Designing a minibinder against a RimI-like acetylase

The target was a RimI-like ribosomal protein S18 acetylase from Bacillota: MIFRELDELDEKLKAGMEALRGTMIVSRGRVHILQELPGFAAMIGDEIQGLITYHLREDECEIVSLDSKIEGKGLGTKLIQLVIEKARQKGCRRVWLITSNDNTKAIRFYQKRGFDLKAVYPDAITEARKIKPSIPWVGYDGIPVRHEVEFEYRVTQL

The starting binder was a 63-residue miniprotein: MLRAKPYEKDGKEYLRVRIDGRDFVIDVADNREGFDRQLAAGLSDDEFNQVIRFYRRVYDRPI

Modelled complex:
Amino acid sequence: MIFRELDELDEKLKAGMEALRGTMIVSRGRVHILQELPGFAAMIGDEIQGLITYHLREDECEIVSLDSKIEGKGLGTKLIQLVIEKARQKGCRRVWLITSNDNTKAIRFYQKRGFDLKAVYPDAITEARKIKPSIPWVGYDGIPVRHEVEFEYRVTQL
Amino acid sequence: MLRAKPYEKDGKEYLRVRIDGRDFVIDVADNREGFDRQLAAGLSDDEFNQVIRFYRRVYDRPI
């Protein structure tokens, strides 16, 4: 397993990444186009096993997406660690992310990895759905998709 | 076994889902009714989660 920055990858290989092609993420009213973002890929040969994207703005780093094909192998943890280290190198004070209220696996996952529940934005998905109507009305376990939930990791500079 | 296929009709995008011998259609841009029908049909949480995982991978990648 080799981990590489997305900007180090062959443009032909990047163009073939289905996870990046045309994907739009709405987070706190901002639109991100995943193809335009920096990130890390976990690879076996030319095959992508996991992908994380992030957005640097001022002194903050947002994790915009995290996708892993292999569960239980610590890929998500390693990809997050790479983003945290990049954020530290860039002088960011925190790494943060938004997930939806139905995504209880993500809520559990990030807390176990040192992220703290920072805020809940009630009904924020109502506004997000105006931008991205494909956001499902009902999500995991039949839970209505309504709220944004913010997690953060405070970056130490030591 | 889940089988799902995107298709387009009259400029609108749909997802046809076949799971456990049942057949559903989701209007991607107006998806409330499509998901409500799956819940009313009594899919288990596990079955419904298979549909949602596929749907989000295609249309609303999770974080």

The site had two main parts. The binder's two helices lay against target residues Lys132 to Gly142, a stretch offering exposed backbone and the side chains of Pro136, Trp137, Val138 and Tyr140. The binder's C-terminal tail reached toward the target strands carrying Val64, Asp67, Leu97 and Thr99. All structures and binding effects described here were inferred by computation, and none was measured.

The first mutant was N31A/R32K, in helix 1. Binder Asn31 had hydrogen-bonded to the target backbone at Pro133, Ile135 and Trp137, while Arg32 lay against Trp137. Predicted binding was far weaker than for the starting design, and no reliable pose emerged. Alanine cannot make the amide's hydrogen bonds, a plausible cause, although the lysine may have contributed.

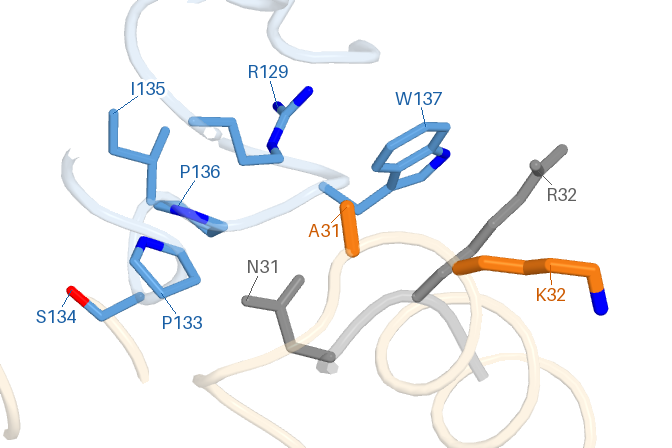
N31A/R32K overlaid on the earlier pose near target Pro133 to Trp137, with old side chains gray, new ones orange and target residues blue. In every panel, a dashed line is a polar contact in that particular model; the text counts only contacts that most of the models share.

F48Y added a hydroxyl to a helix 2 ring that rested on target Val138 and Gly142. This mutant ranked far worse. The tyrosine hydrogen-bonded to the backbone of target Gly139 but left Val138, as did binder Phe35 and Leu39. In this setting, the new bond apparently came at the cost of a hydrophobic cluster.

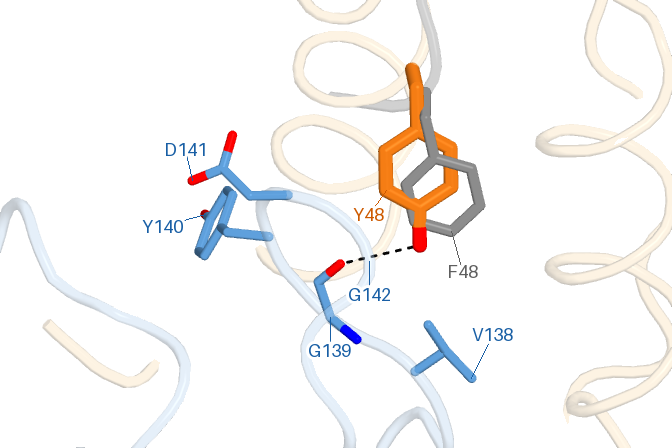
F48Y beside target Val138 to Gly142.

R57M/P62A changed two lightly engaged residues: binder Arg57 grazed target Asp67, and Pro62 brushed Leu66, Asn103 and Tyr140. The pair was predicted to be deleterious. Methionine found no lasting partner, and alanine only skimmed target Ile25. Losing a positive charge near Asp67 or loosening the tail could each account for this.

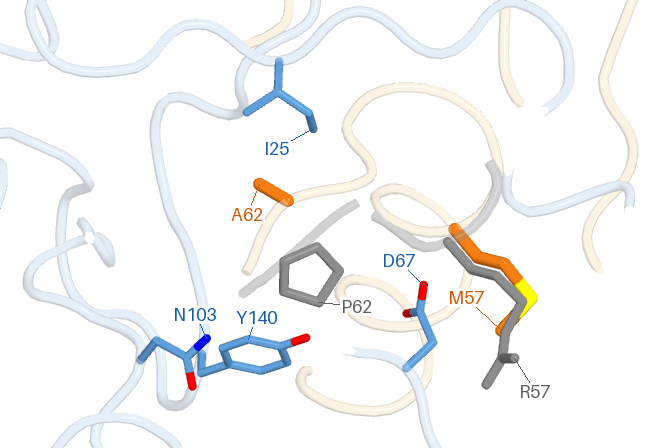
R57M/P62A with target Ile25, Asp67, Asn103 and Tyr140.

D36R reversed the charge of a helix 1 residue that made only glancing contact with target Val138. It was predicted to impair binding severely, and the complex could not be modelled with confidence. So faint an original contact does not explain the result.

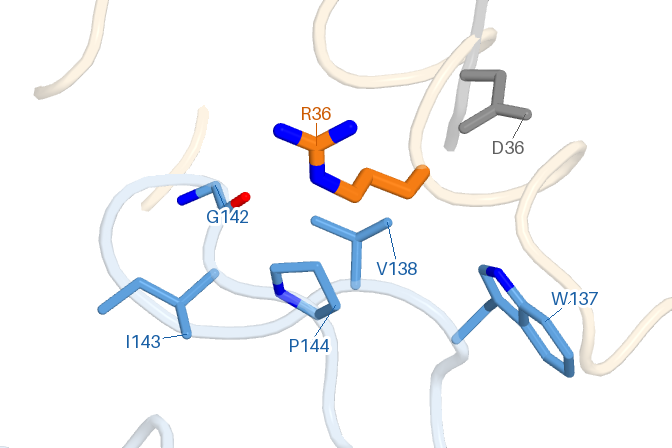
D36R superimposed on the earlier pose, near target Trp137, Val138 and Pro144.

N31W/D60I replaced the backbone-binding asparagine along with binder Asp60, which sat against target Ile135 and Pro136 and formed a salt bridge with Lys132. The mutant was predicted to bind far worse. Again there was no trustworthy pose. Tryptophan was probably too bulky for the asparagine's niche, and isoleucine cannot pair with lysine, but the two effects could not be separated.

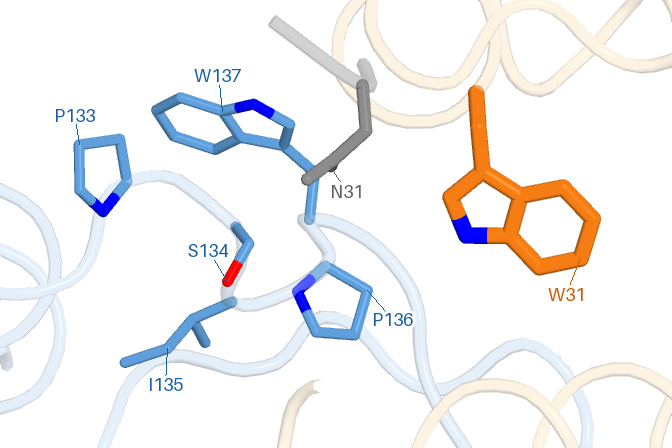
N31W against target Pro133 to Trp137.

In Q38M/I63V, binder Gln38 had no consistent target contact. The binder's terminal Ile63 touched the target's own Ile63, plus Val64, Ser65, Leu97 and Thr99, and its backbone hydrogen-bonded to Asn103. This combination ranked better and became the best design so far. Met38 stayed clear of the target, while Val63 nestled against Val64, Leu97 and Tyr110 and bonded through its backbone to Thr99. The smaller side chain may have seated more easily, though this mutant alone could not assign the credit.

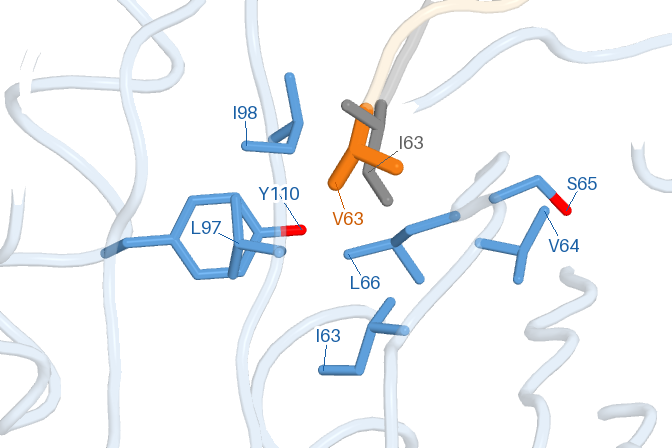
I63V among target Val64, Leu97, Tyr110 and neighboring strand residues.

With those edits carried forward, Y55L replaced a helix 2 tyrosine that lay across target Ser134 and Pro136 and hydrogen-bonded to the Ser134 backbone. Predicted binding was much weaker. Leucine kept only the Pro136 contact, and binder Asn31 lost its bond to Pro133. The tyrosine seemed both to grip the target loop and to keep it aligned with Asn31.

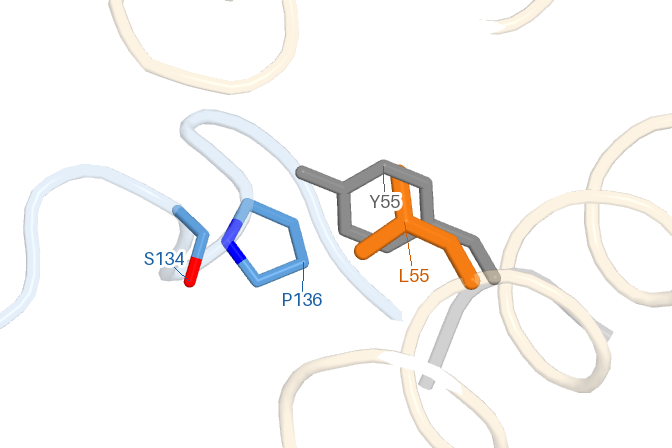
Y55L next to target Ser134 and Pro136.

D36Y/L39F put two aromatic rings on helix 1, where Asp36 had grazed target Val138 and Leu39 had pressed on Val138 and Gly142. The mutant ranked worse than the best design so far. Tyr36 now covered Val138, but Phe39 touched only Gly142. The rings seem to have traded contacts without improving the fit, and either could have been responsible.

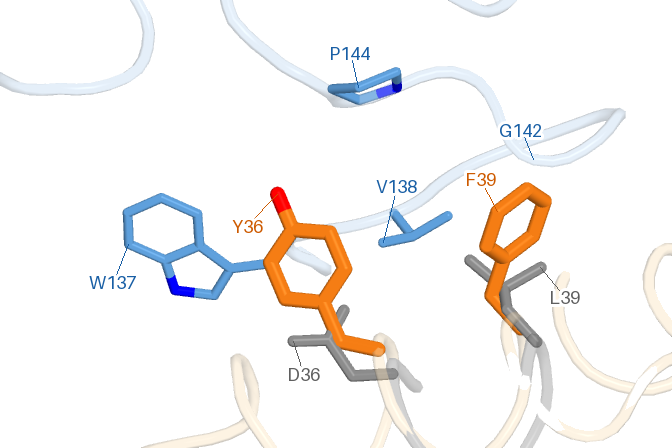
D36Y/L39F around target Trp137, Val138, Gly142 and Pro144.

D36E lengthened the same aspartate, at the fringe of target Val138, by one methylene. The edit was predicted to be neutral and was not kept. Glutamate merely brushed target Trp137. Alongside the arginine and tyrosine mutants, this suggested a preference for an acid here, though no target contact showed why.

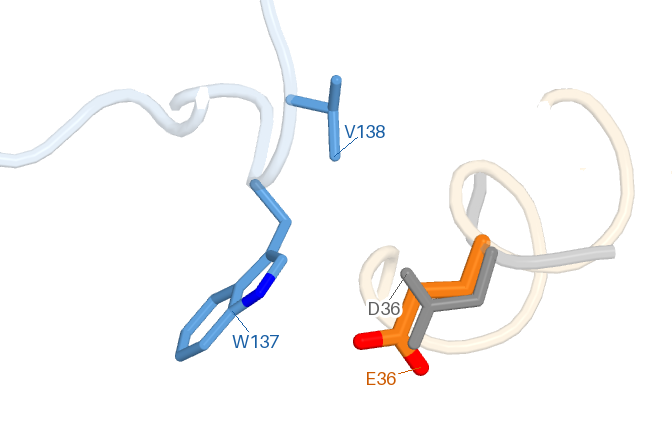
D36E near target Trp137 and Val138.

Y55E put a carboxylate in place of the ring that bonded to target Ser134 and covered Pro136. It was predicted to impair binding. Glutamate scarcely reached Pro136, and binder Asn31 gave up its bonds to Pro133 and Ile135 while gaining one to Val138. As with leucine, removing the tyrosine appeared to disturb how the binder held this loop.

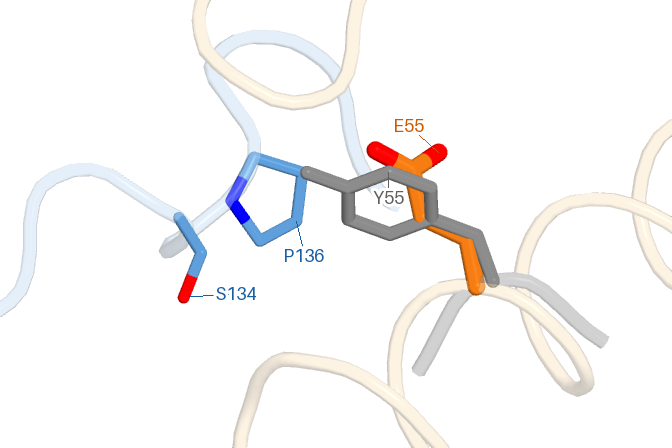
Y55E alongside target Ser134 and Pro136.

V63E introduced a charged side chain where the binder's terminal valine sat among target Val64, Leu97 and Tyr110. This mutant was predicted to bind worse. Glu63 made no persistent contact and the pose shifted. Binder Arg57 lost a salt bridge it had formed with target Asp67, and Asp60 came away from Ile135 and Pro136. The greasy pocket probably could not accommodate a charge, leaving the tail unanchored.

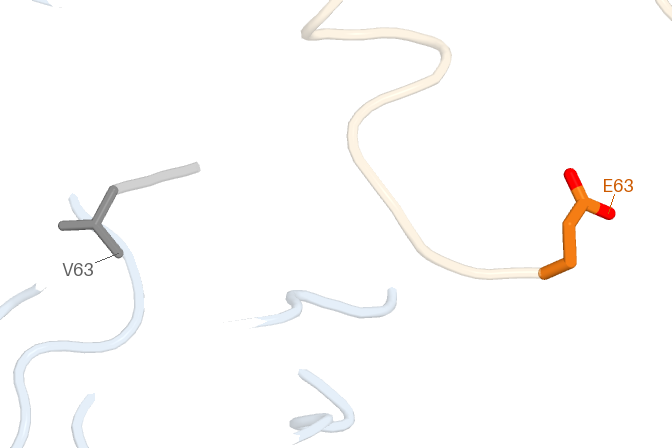
V63E, with the earlier binder superimposed on the new pose and no target residue close enough to draw.

R61P replaced a tail arginine that formed a salt bridge with target Asp67. Predicted binding was stronger, making this the best design so far and the parent of subsequent mutants. Pro61 settled against target Thr23, Ile25 and Leu34, Pro62 made a backbone-to-backbone hydrogen bond with Leu66, and Val63 gained contact with Thr99. Proline restricts the backbone, so it likely shaped the tail for these strands while supplying a nonpolar surface. Binder Arg57 still paired with Asp67, which may have made Arg61 dispensable.

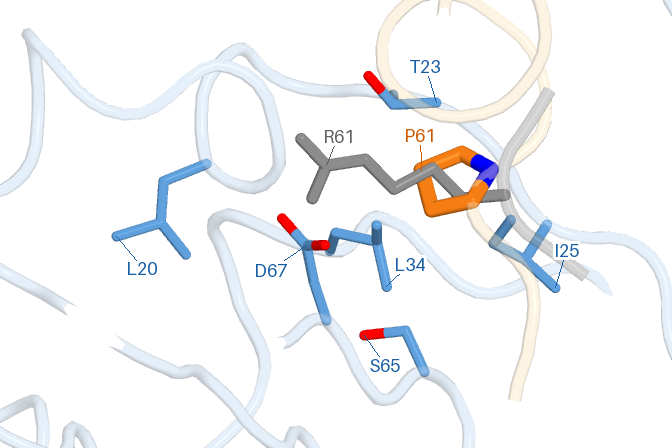
R61P with target Thr23, Ile25, Leu34 and Asp67.

F48Y was then made on this background, where the phenylalanine still rested on target Val138 and Gly142. It ranked about the same as the best design so far, and phenylalanine stayed. This time tyrosine kept both contacts and hydrogen-bonded to the Val138 backbone. The hydroxyl thus seemed tolerable when packing on Val138 survived, but offered no advantage in either setting.

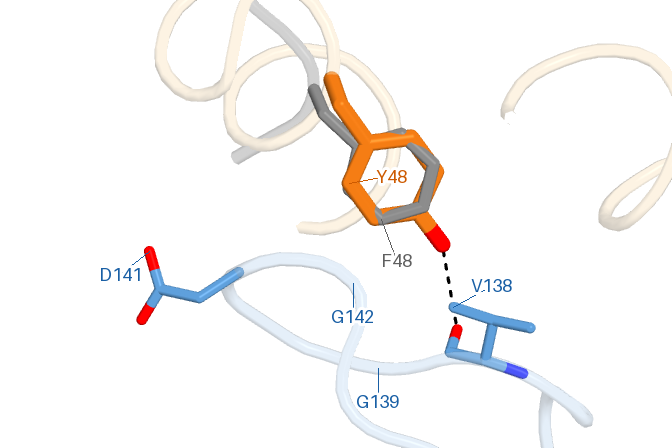
F48Y near target Val138, Gly139, Asp141 and Gly142.

V28E/D60W altered binder Val28, a loop residue touching target Ser134, and Asp60, which contacted Lys132, Ile135 and Pro136. The pair was predicted to be strongly deleterious. Glu28 still touched Ser134, and Trp60 spread across target Ser100, Ile125, Ile135, Pro136 and Val145. However, the Lys132 salt bridge was gone, and binder Leu39, Arg56 and Pro61 lost contact with Val138, Pro136 and Thr23, respectively. The indole may have crowded its neighbors, although the glutamate could share the blame.

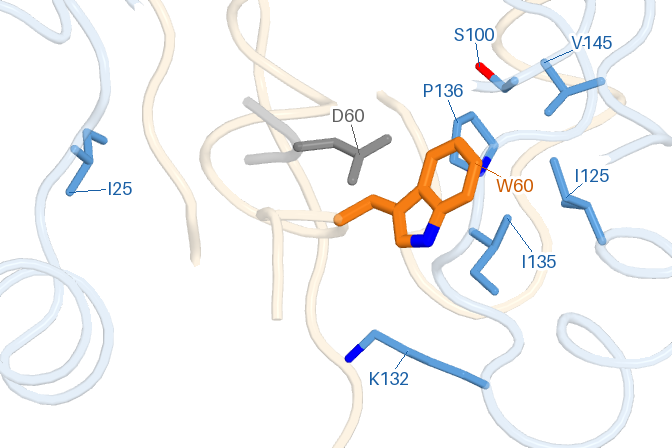
D60W surrounded by target Ser100, Ile125, Lys132, Ile135, Pro136 and Val145.

V63I restored the original terminal residue. The valine had been touching target Ile63, Val64, Leu97, Thr99 and Tyr110, with its backbone hydrogen-bonded to Tyr110. The reversion ranked worse. Isoleucine reached only Val64, and the binder lost the Pro62 bond to Leu66, the Pro61 contact with Leu34 and the Arg57 salt bridge. One extra carbon was apparently enough to unseat the tail, which supported valine as a source of the gain in Q38M/I63V.

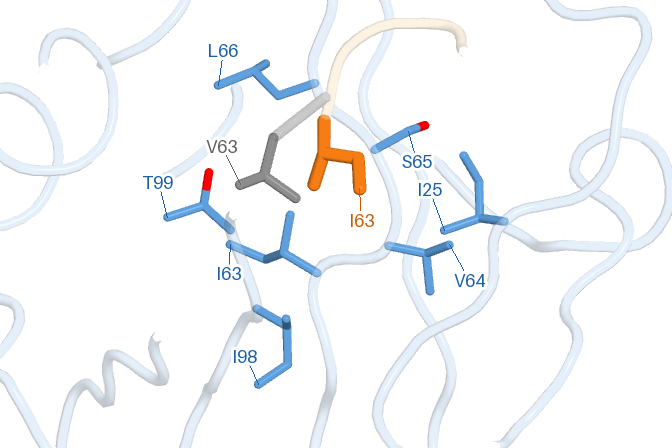
V63I by target Val64, Leu66, Thr99 and adjacent residues.

A29E placed an acid on a binder loop where alanine touched target Pro133. Predicted binding was essentially unchanged, so the edit was not adopted. Glutamate kept the same contact, presumably with its charge facing solvent.

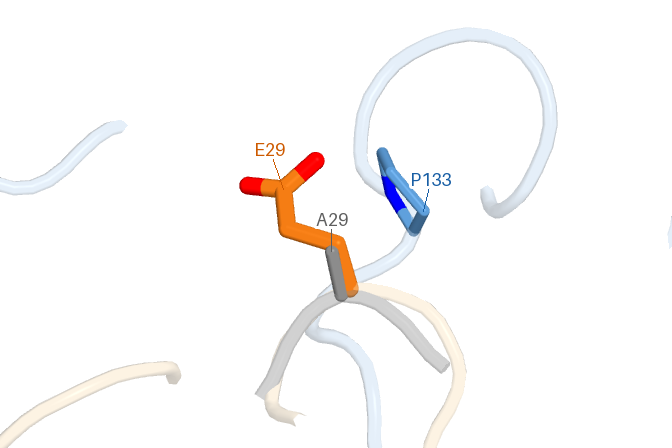
A29E beside target Pro133.

I52F enlarged a helix 2 residue that lay against target Gly139 and Tyr140. The mutant was predicted to bind much worse. Phenylalanine added contacts with target Pro136 and Val138, but binder Tyr55 no longer packed against Ser134, and Val63 left target Ile63. The ring may have wedged the helix away from its other partners.

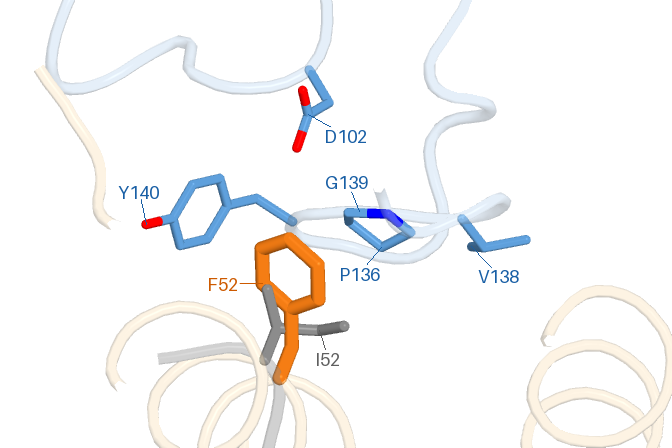
I52F amid target Pro136, Val138, Gly139 and Tyr140.

The best design overall carried Q38M/R61P/I63V, ranked far better than the start, and had a confidently predicted interface.

Its sequence was: MLRAKPYEKDGKEYLRVRIDGRDFVIDVADNREGFDRMLAAGLSDDEFNQVIRFYRRVYDPPV

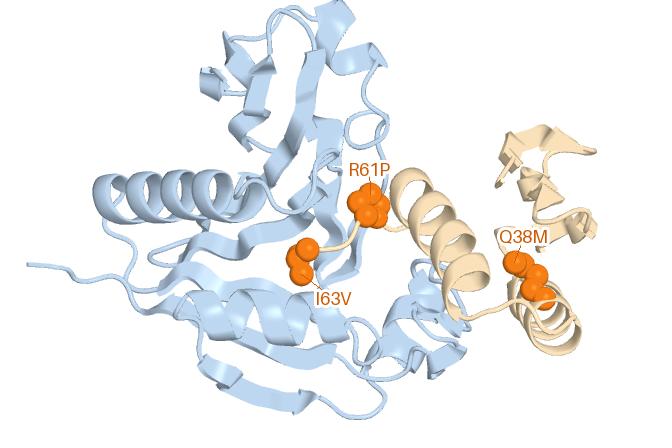
The final complex, with the target pale blue, the binder pale orange and side chains that differ from the start as orange spheres.

For this target, the predictions favored a binder that gripped the Lys132 to Gly142 stretch with well-placed polar groups and closely sized hydrophobic ones. That meant tyrosine at binder position 55 for the Ser134 backbone, and isoleucine at 52 beside Gly139 and Tyr140. Asparagine at 31 for the loop backbone and aspartate at 60 for Lys132 also looked important, although both were changed only in double mutants. Binder Phe35, Leu39 and Phe48 enclosed Val138. Binder Asn49, bonded to Asp141, and Arg56, paired with Asp102, were present in the starting and final interfaces but never tested.

At the target strands, the predictions favored a stiff, compact, nonpolar tail: proline at binder position 61 against Ile25 and Leu34, the Pro62 backbone bonded to Leu66, and valine at 63 beside Val64, Leu97 and Tyr110, with Arg57 nearby to meet Asp67. They tolerated glutamate at 29 and 36, but disfavored arginine at 36, an acid or a larger side chain at 63, and loss of the tyrosine at 55. They also argued against adding aromatic bulk simply to touch more of the target, since the mutants with new rings at 39, 52 or 60 all gave up contacts already in place.